# Tuning a nanobody against a ribosomal protein L7/L12 domain

The nanobody covers a short helix, the loop that follows it and a second loop nearby, on the ribosomal protein L7/L12 C-terminal domain-containing protein of *Parvularcula marina*.

Target sequence: MESGATSLWLLFGVFILGYVMGRFARATDEDRALAQPAQDPGLLVSKLTAEARADIDNLLAEKKVIPAIRRLREDTGAGLRDAKLAVDEIRRSRPEL

Starting nanobody: QVQLQESGGGLVQTGGSLRLSCKASGRTSSRHVVAWSRQAPGKQREFVASINWSDGSTYYSGSVKGRFTVSRDNAKETVYLQMNDLKPEDSAVYYCAAIVPVRVGGRRRSVDYWGRGTQVTVSS

Folding the sequences together gives this model.
């Protein structure tokens, strides 16, 4: 049974690799969501509900940029980068008010 | 499924005007948004303007604000893009899209239906 100890280490190693790869599979779903193709900021703004747009406008009037980005992401499902660009688009269109 | 047909494109001189139409057929929603985008050769598609079907609210990109007007005709299920004071940089294929809201779990998402496009060419 000269390969018995080697076989146990190989089985343990295969199990650990399988466990680790399973954990990475879940992480890649989140990574895929973060790597979604860039969306046009204007198109994203046009997807907002009236409620979300009003909430975002109010948050920006209070200079709460990060909460505004979060609100836009909640309403549209956009990735962080696209949501930041869309909020920047809204801020640019309303600088004087 | 929603199908969209753009029309009204053509050749026009700088300073001229055109009106594009986007007619929807198939399943529609009272909550959808109609957006206009355009794509010039070798460039990425860019947002132009949109109208929310339910409340008639509009939104314009900075490059067209004041020159373009989006409107709707509920009876004809048609959205218009009135383009005034046209410039050579407005030359592109113009697409309309129906943005239909959906929910996936507790999150809002959308399904976007695009038309085939209509060519607008602005000569100097």
């Amino acid at each position: 049974m000269e390969s018995g100890a080697t076989s146990l280490w190989l089985l343990f190693g295969v199990f650990i690799l399988g466990y680790v790869m399973g954990r990475f599979a879940r992480a890649t779903d989140e990574d895929r969501a973060l790597a979604q193709p860039a969306q046009d900021p204007g198109l994203l703004v046009s997807k907002l509900t009236a409620e979300a747009r009003a909430d975002i406008d109010n948050l920006l009037a209070e200079k709460k940029v990060i909460p505004a980005i979060r609100r836009l992401r909640e309403d549209t499902g956009a990735g962080l980068r696209d949501a930041k660009l869309a909020v920047d688009e809204i801020r640019r269109s309303r600088p004087e008010l | 499924q929603v199908q969209l047909q753009e029309s009204g494109g053509g050749l026009v001189q700088t300073g001229g005007s055109l009106r594009l139409s986007c007619k929807a057929s198939g399943r529609t929603s009272s909550r959808h948004v109609v957006a206009w985008s355009r794509q010039a050769p070798g460039k990425q598609r860019e947002f132009v303007a949109s109208i929310n079907w339910s409340d008639g609210s509009t939104y314009y990109s900075g490059s067209v604000k004041g020159r373009f007007t989006v409107s709707r005709d509920n009876a004809k299920e048609t959205v218009y893009l009135q383009m005034n004071d046209l410039k050579p940089e407005d030359s592109a294929v113009y697409y309309c899209a129906a943005i239909v809201p959906v929910r996936v779990g507790g999150r809002r998402r959308s399904v976007d239906y695009w038309g085939r496009g209509t060519q607008v060419t602005v000569s100097s």

Residues are numbered sequentially along each chain, without an antibody scheme. At the start, the binder's Phe47, Ile99 and Trp114 surround target Leu43, its Ser110 and Asp112 engage target Lys47, and its Arg108 pairs with target Asp75.

All structures and binding effects here are computed, not measured, and may be mistaken. Each design is made from, and compared with, the best so far, called the reference.

## Design 1

With p.Val33Tyr + p.Asp55Phe, the nanobody is far less likely to bind, by the model. In the reference, Val33 in CDR1 only grazes target Ser46, and Asp55 in CDR2 has no lasting contact. The mutant cannot be placed reliably, so neither aromatic ring can be singled out as the cause.

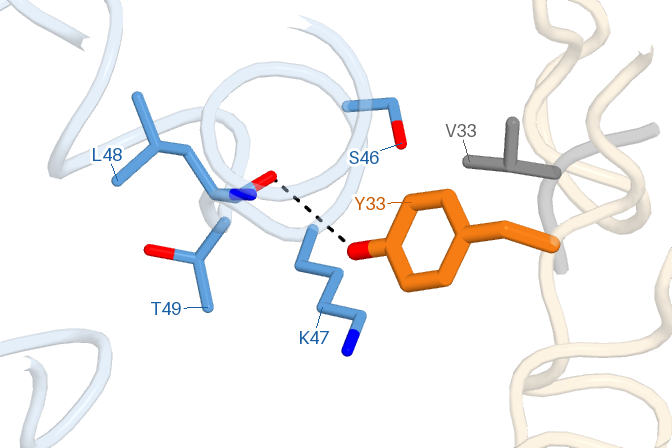
The p.Val33Tyr site, with the old side chain gray, the new one orange, and target Ser46 to Thr49 blue. Dashes in these pictures mark polar contacts in a single prediction; the text goes by what most predictions agree on, which may be fewer bonds.

## Design 2

The mutation p.Val33Ile leaves the modelled likelihood of binding about the same. Isoleucine brushes target Lys47 as well as Ser46, but its extra carbon makes no firm contact. The starting nanobody remains the reference.

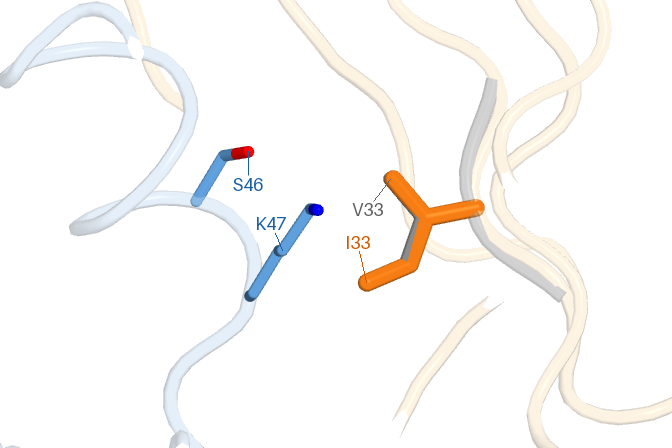
Overlay of p.Val33Ile beside target Ser46 and Lys47.

## Design 3

In CDR3, p.Arg108Lys makes binding less likely, the model predicts. Lysine keeps the salt bridge to target Asp75 but loses the hydrogen bond to that residue's backbone and the packing against Thr49. Arginine's broad guanidinium group apparently supplies more than charge.

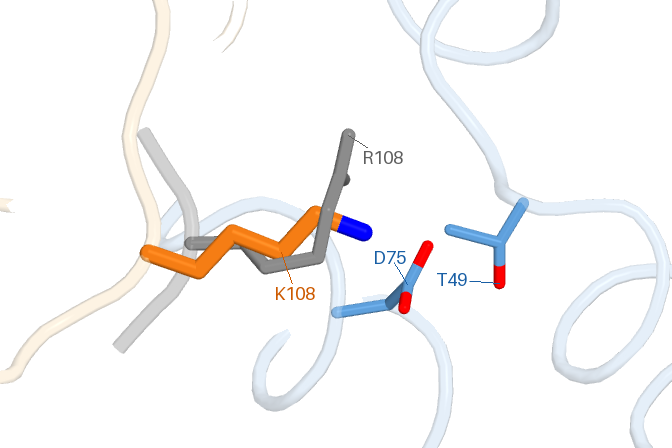
Overlay of p.Arg108Lys with target Thr49 and Asp75.

## Design 4

The model finds p.Ile99Glu + p.Arg108Asn much less likely to bind. The reference's Ile99, in CDR3, rests on target Leu43 and Lys47, while Arg108 holds target Asp75. No dependable pose emerges, but placing a charge beside leucine and removing a salt bridge could both be costly.

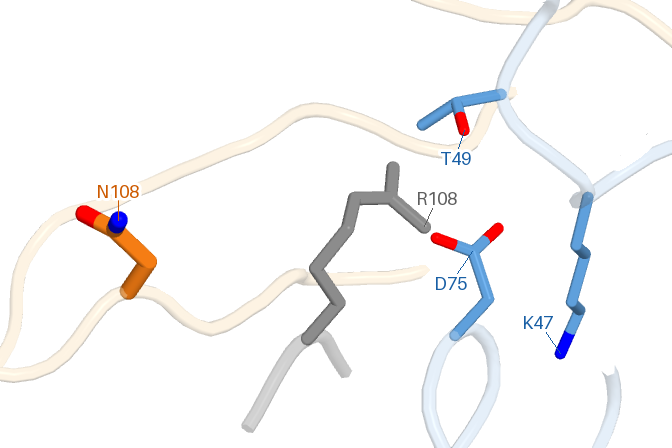
The mutation p.Arg108Asn laid onto the earlier pose, near target Lys47, Thr49 and Asp75.

## Design 5

With p.Val33Asn, the nanobody is far more likely to bind, by the model. Where valine only grazed the surface, asparagine hydrogen-bonds to the backbone of target Ser46 and Leu48. Backbone groups at a helix end often lack partners, which may explain why a small amide helps where isoleucine does not.

Nearby, binder Asn52 gains a hydrogen bond to the Leu48 backbone, and binder Ser50 and Ile99 settle against Ser46, although Ile99 leaves Leu43. This design becomes the reference.

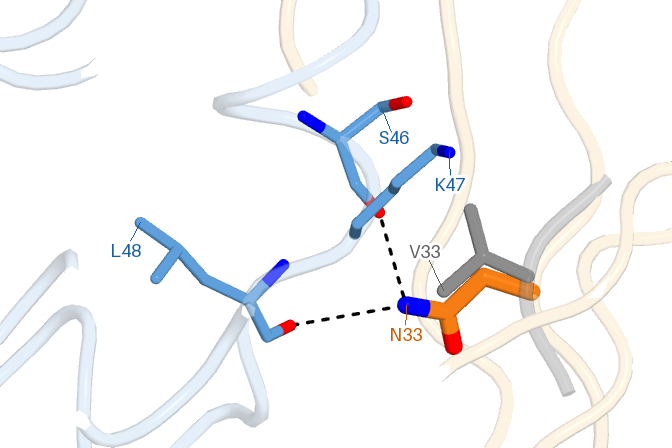
Overlay of p.Val33Asn with target Ser46, Lys47 and Leu48.

## Design 6

The CDR2 pair p.Ser50Gln + p.Tyr59Met sharply lowers the predicted likelihood of binding. In the reference, Ser50 lies against target Ser46, while Tyr59 covers target Gly42 and Val45 and hydrogen-bonds to Glu89. Glutamine may be too long, or the ring may be missed, but the mutant gives no trustworthy structure to check.

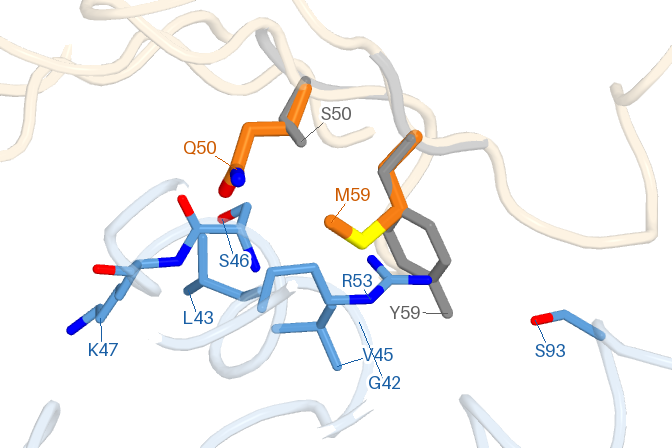
The mutations p.Ser50Gln + p.Tyr59Met on the earlier pose, near target Gly42, Val45 and Ser46.

## Design 7

Binding is computed to be far less likely with p.Arg108Lys + p.Ser110Leu. Both original CDR3 residues hydrogen-bond to target Lys47, Arg108 through that residue's backbone, and the mutant has no reliable placement. Lysine alone costs less in design 3, hinting that losing the serine hydroxyl adds harm, though the backgrounds differ.

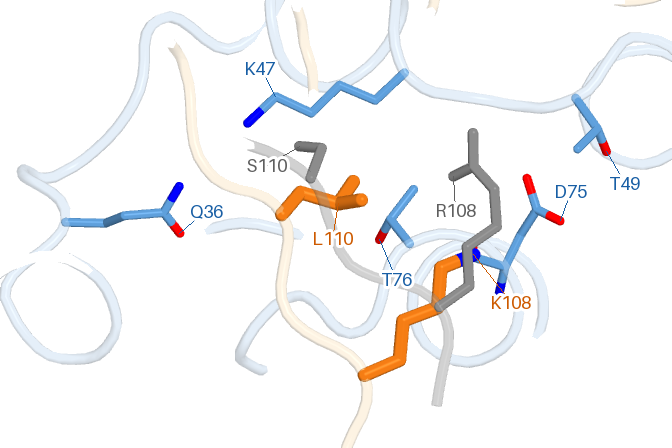
The mutations p.Arg108Lys + p.Ser110Leu near target Lys47, Thr49 and Asp75.

## Design 8

By the model, p.Ile99Leu + p.Arg103Tyr is more likely to bind. Leu99 keeps isoleucine's contacts with target Ser46 and Lys47 and also reaches Leu43. Binder Ser50 now hydrogen-bonds to Ser46 instead of simply lying against it, and binder Ser110 packs against Lys47.

Position 103, also in CDR3, has no stable contact before or after. Leucine's different branching is thus the plausible cause, although it is not tested alone. Both mutations enter the reference.

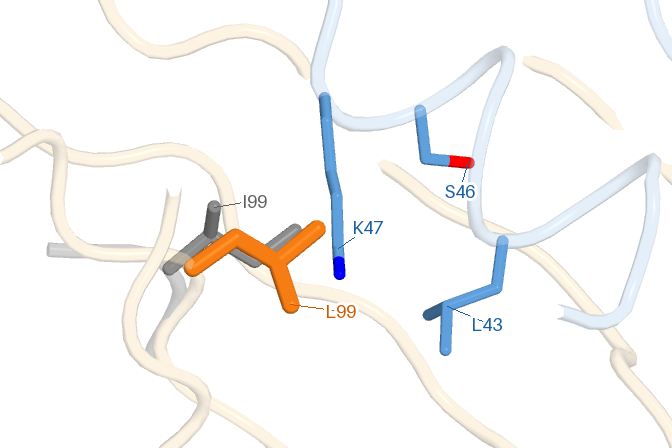
The mutation p.Ile99Leu with target Leu43, Ser46 and Lys47.

## Design 9

The pair p.Asp55Glu + p.Val111Ala is predicted to be less likely to bind. Glu55 only skims target Ala50, against which aspartate packed. Ala111 gains a contact with target Arg32, and other CDR3 residues reach target Leu34 and Gln36. These additions seem not to repay the loss of binder Asn52's bond to the Leu48 backbone and Arg108's packing against Asp75.

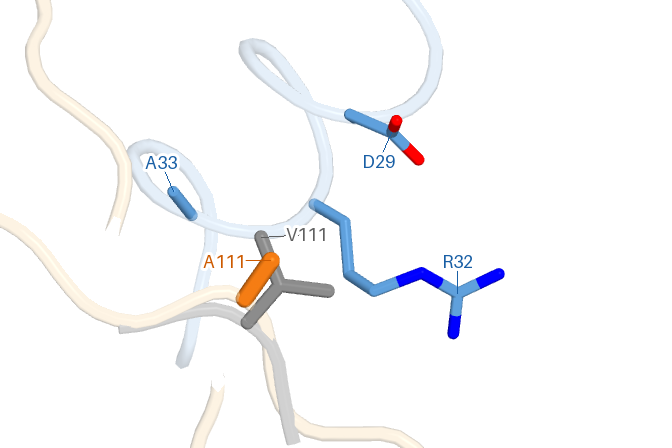
The mutation p.Val111Ala with target Asp29, Arg32 and Ala33.

## Design 10

On its own, p.Arg108Ser makes the nanobody much less likely to bind, in the model. The reference's arginine hydrogen-bonds to the backbone of target Lys47 and Asp75, forms the Asp75 salt bridge, leans on Thr49 and pairs main chain to main chain with Gly77. Serine scarcely reaches target Asp75 and Thr76, which suggests that Arg108 is an anchor.

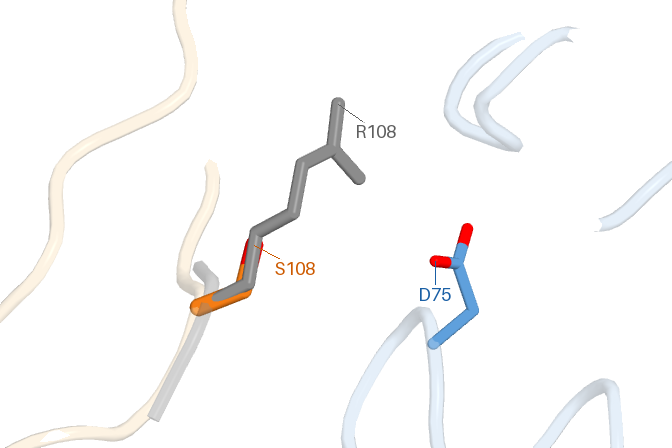
Overlay of p.Arg108Ser with target Asp75.

## Design 11

The modelled likelihood of binding falls with p.Ser50Asn + p.Asn52Ser. Asn50 still hydrogen-bonds to target Ser46, but Ser52 loses the Leu48 backbone, probably because it is too short. Binder Phe47 and Tyr59 also lose their packing against target Leu43 and Gly42, respectively. Either mutation could contribute.

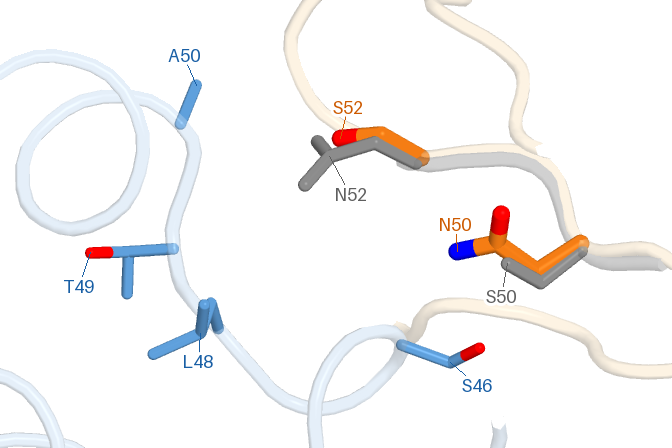
The mutations p.Ser50Asn + p.Asn52Ser near target Ser46, Leu48 and Ala50.

## Design 12

Carrying p.Ser54Ile + p.Arg109Lys, the nanobody is less likely to bind, by the model. Position 54 in CDR2 loses its faint touch on target Ala50. In CDR3, Arg109 lay against target Ala33 and Gly77, whereas lysine merely brushes Thr76. As in design 9, binder Asn52's hydrogen bond and Arg108's packing against Asp75 disappear, so the harm may be indirect.

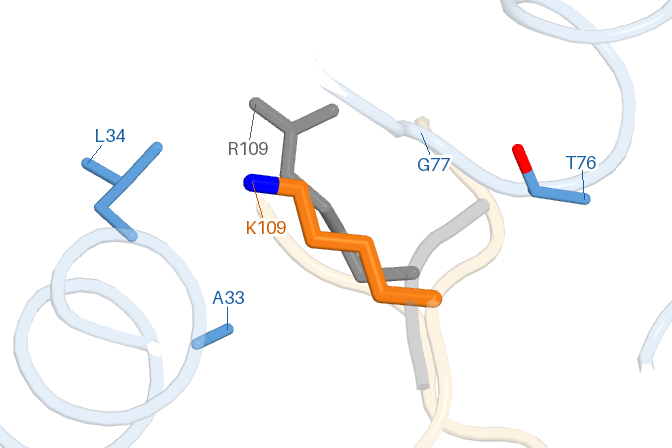
The mutation p.Arg109Lys near target Ala33, Thr76 and Gly77.

## Design 13

The model rates p.Tyr59Asn + p.Arg109Ser about as likely to bind as the reference, which stays in place. Asn59 gives up the hydrogen bond to target Glu89 and firm contact with Gly42 and Val45, while Ser109 only skims target Thr76. The contacts do not explain why these losses are tolerated.

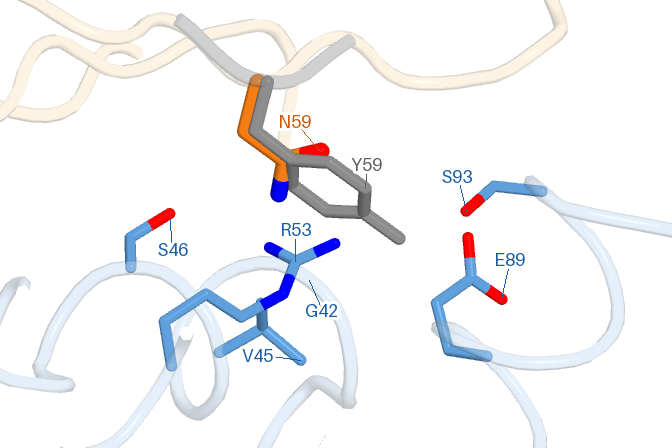
The mutation p.Tyr59Asn near target Gly42, Val45 and Glu89.

## Design 14

Binding becomes more likely, by the model, with p.Tyr59Phe + p.Asp112Glu. Without its hydroxyl, the ring gives up target Gly42 and the Glu89 hydrogen bond, and nestles among Val45, Glu89, Ile90 and Ser93. The binder's framework Lys65 gains a hydrogen bond to the Ser93 backbone.

In CDR3, the longer Glu112 keeps the salt bridge to target Lys47 and adds packing against it. Closer packing at either site could explain the gain, and both mutations join the reference.

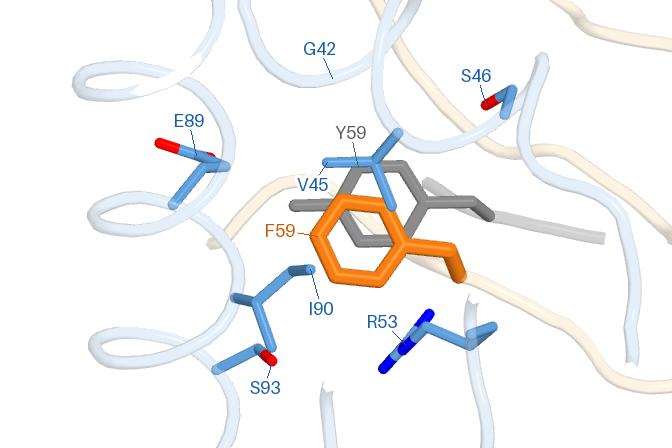
The mutation p.Tyr59Phe near target Val45, Glu89, Ile90 and Ser93.

## Design 15

With p.Ala35Met + p.Ser110Trp, predicted binding is far less likely. Met35 in CDR1 presses on target Leu43 and Ser46, which alanine hardly reached, and Trp110 adds a hydrogen bond to the target's Lys47 backbone. However, binder Arg108 loses its own bond to that backbone, and framework Phe47 and Trp114 both leave Leu43. The added bulk seems to displace established contacts.

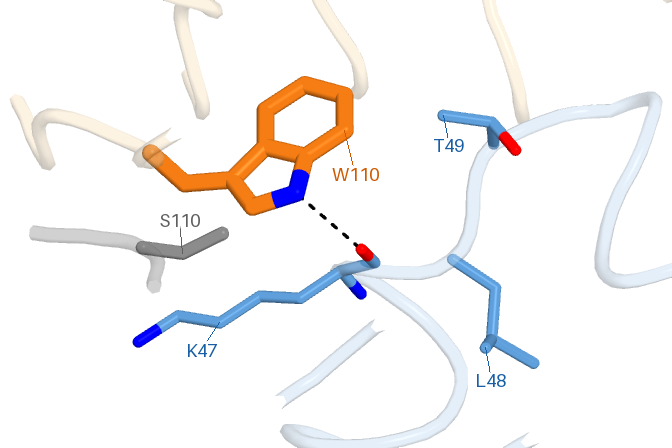
The mutation p.Ser110Trp with target Lys47, Leu48 and Thr49.

## Design 16

The model judges p.Asn33Met much less likely to bind. Methionine rests on target Ser46 but cannot replace the amide's hydrogen bonds to the backbone. The pose shifts: binder Asn52 and Arg108 lose their bonds to the Leu48 and Asp75 backbones, and binder Asp55 leaves Ala50. Asn33 appears to keep the wider interface aligned.

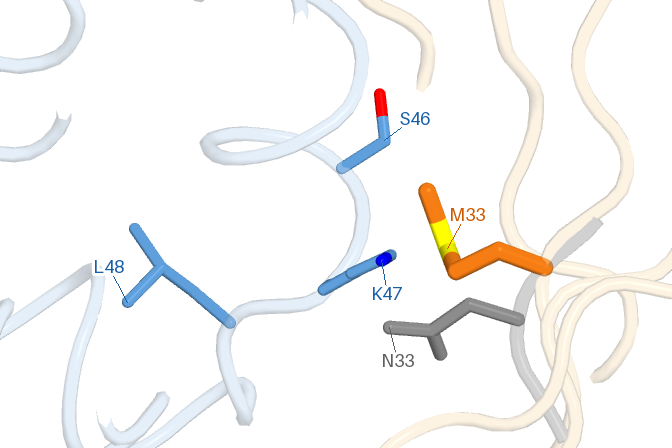
The mutation p.Asn33Met with target Ser46, Lys47 and Leu48.

## Design 17

The double reversion p.Phe59Tyr + p.Leu99Ile is less likely to bind, according to the model. Tyr59 regains its hydrogen bond to target Glu89 but loses Ile90 and Ser93. Ile99 lets go of target Leu43, and binder Ser50 loses its hydrogen bond to Ser46. This supports Phe59, Leu99 or both, without separating them.

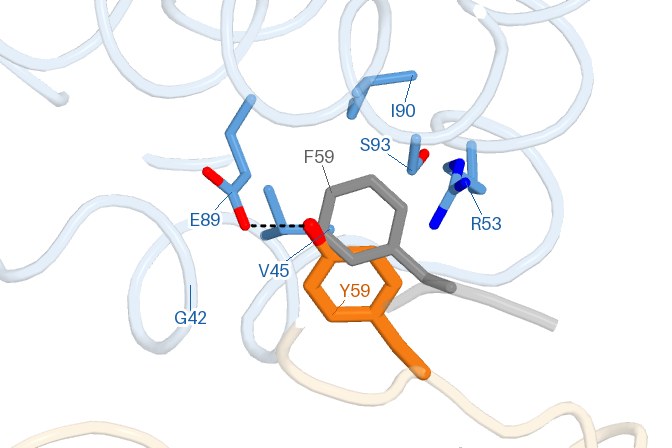
The mutation p.Phe59Tyr near target Val45, Glu89, Ile90 and Ser93.

## Design 18

After p.Ser54Tyr, the predicted likelihood of binding is essentially unchanged. Tyrosine lies against target Ala50, which serine only grazed, but this contact seems to add little. The mutation is not kept.

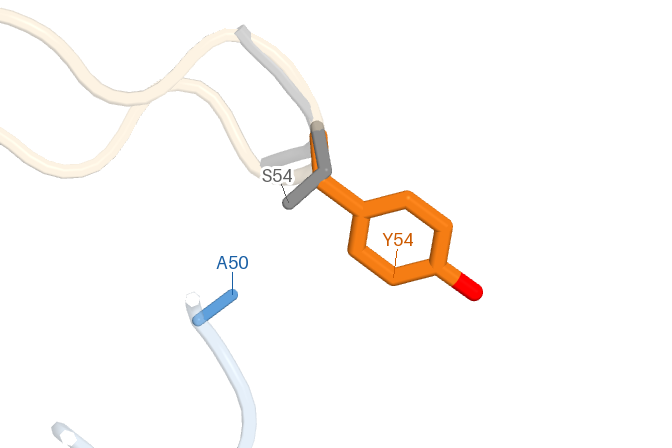
The mutation p.Ser54Tyr with target Ala50.

## The final nanobody

The best overall is design 14, which carries p.Val33Asn + p.Tyr59Phe + p.Ile99Leu + p.Arg103Tyr + p.Asp112Glu. By the model, it is far more likely to bind than the starting nanobody, and its interface is predicted with confidence.

Final sequence: QVQLQESGGGLVQTGGSLRLSCKASGRTSSRHNVAWSRQAPGKQREFVASINWSDGSTFYSGSVKGRFTVSRDNAKETVYLQMNDLKPEDSAVYYCAALVPVYVGGRRRSVEYWGRGTQVTVSS

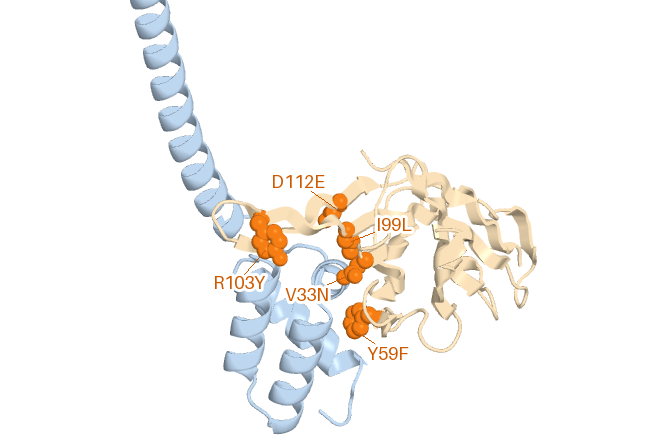
The final complex, with the target pale blue, the binder pale orange and the mutated side chains as orange spheres.

## What this target wants

The predictions favor polar side chains that reach the target's backbone. The clearest cases are a small amide at binder position 33, facing target Ser46 and Leu48, and arginine at 108, spanning target Lys47 and Asp75. Binder Ser50 and Asn52 extend this network.

Around it, they favor well-fitted packing: binder Leu99, Phe47 and Trp114 on target Leu43, binder Phe59 against target Val45 and Ile90, and an acidic residue at 112 along target Lys47. The support for Leu99, Phe59 and Glu112 comes only from paired mutations.

They argue against shortening Arg108, even to lysine, against replacing Asn33 with a hydrophobic residue and, less directly, against bulk at binder positions 35, 50 and 110. Extra contacts are not expected to help when they cost the existing hydrogen bonds to the target's backbone.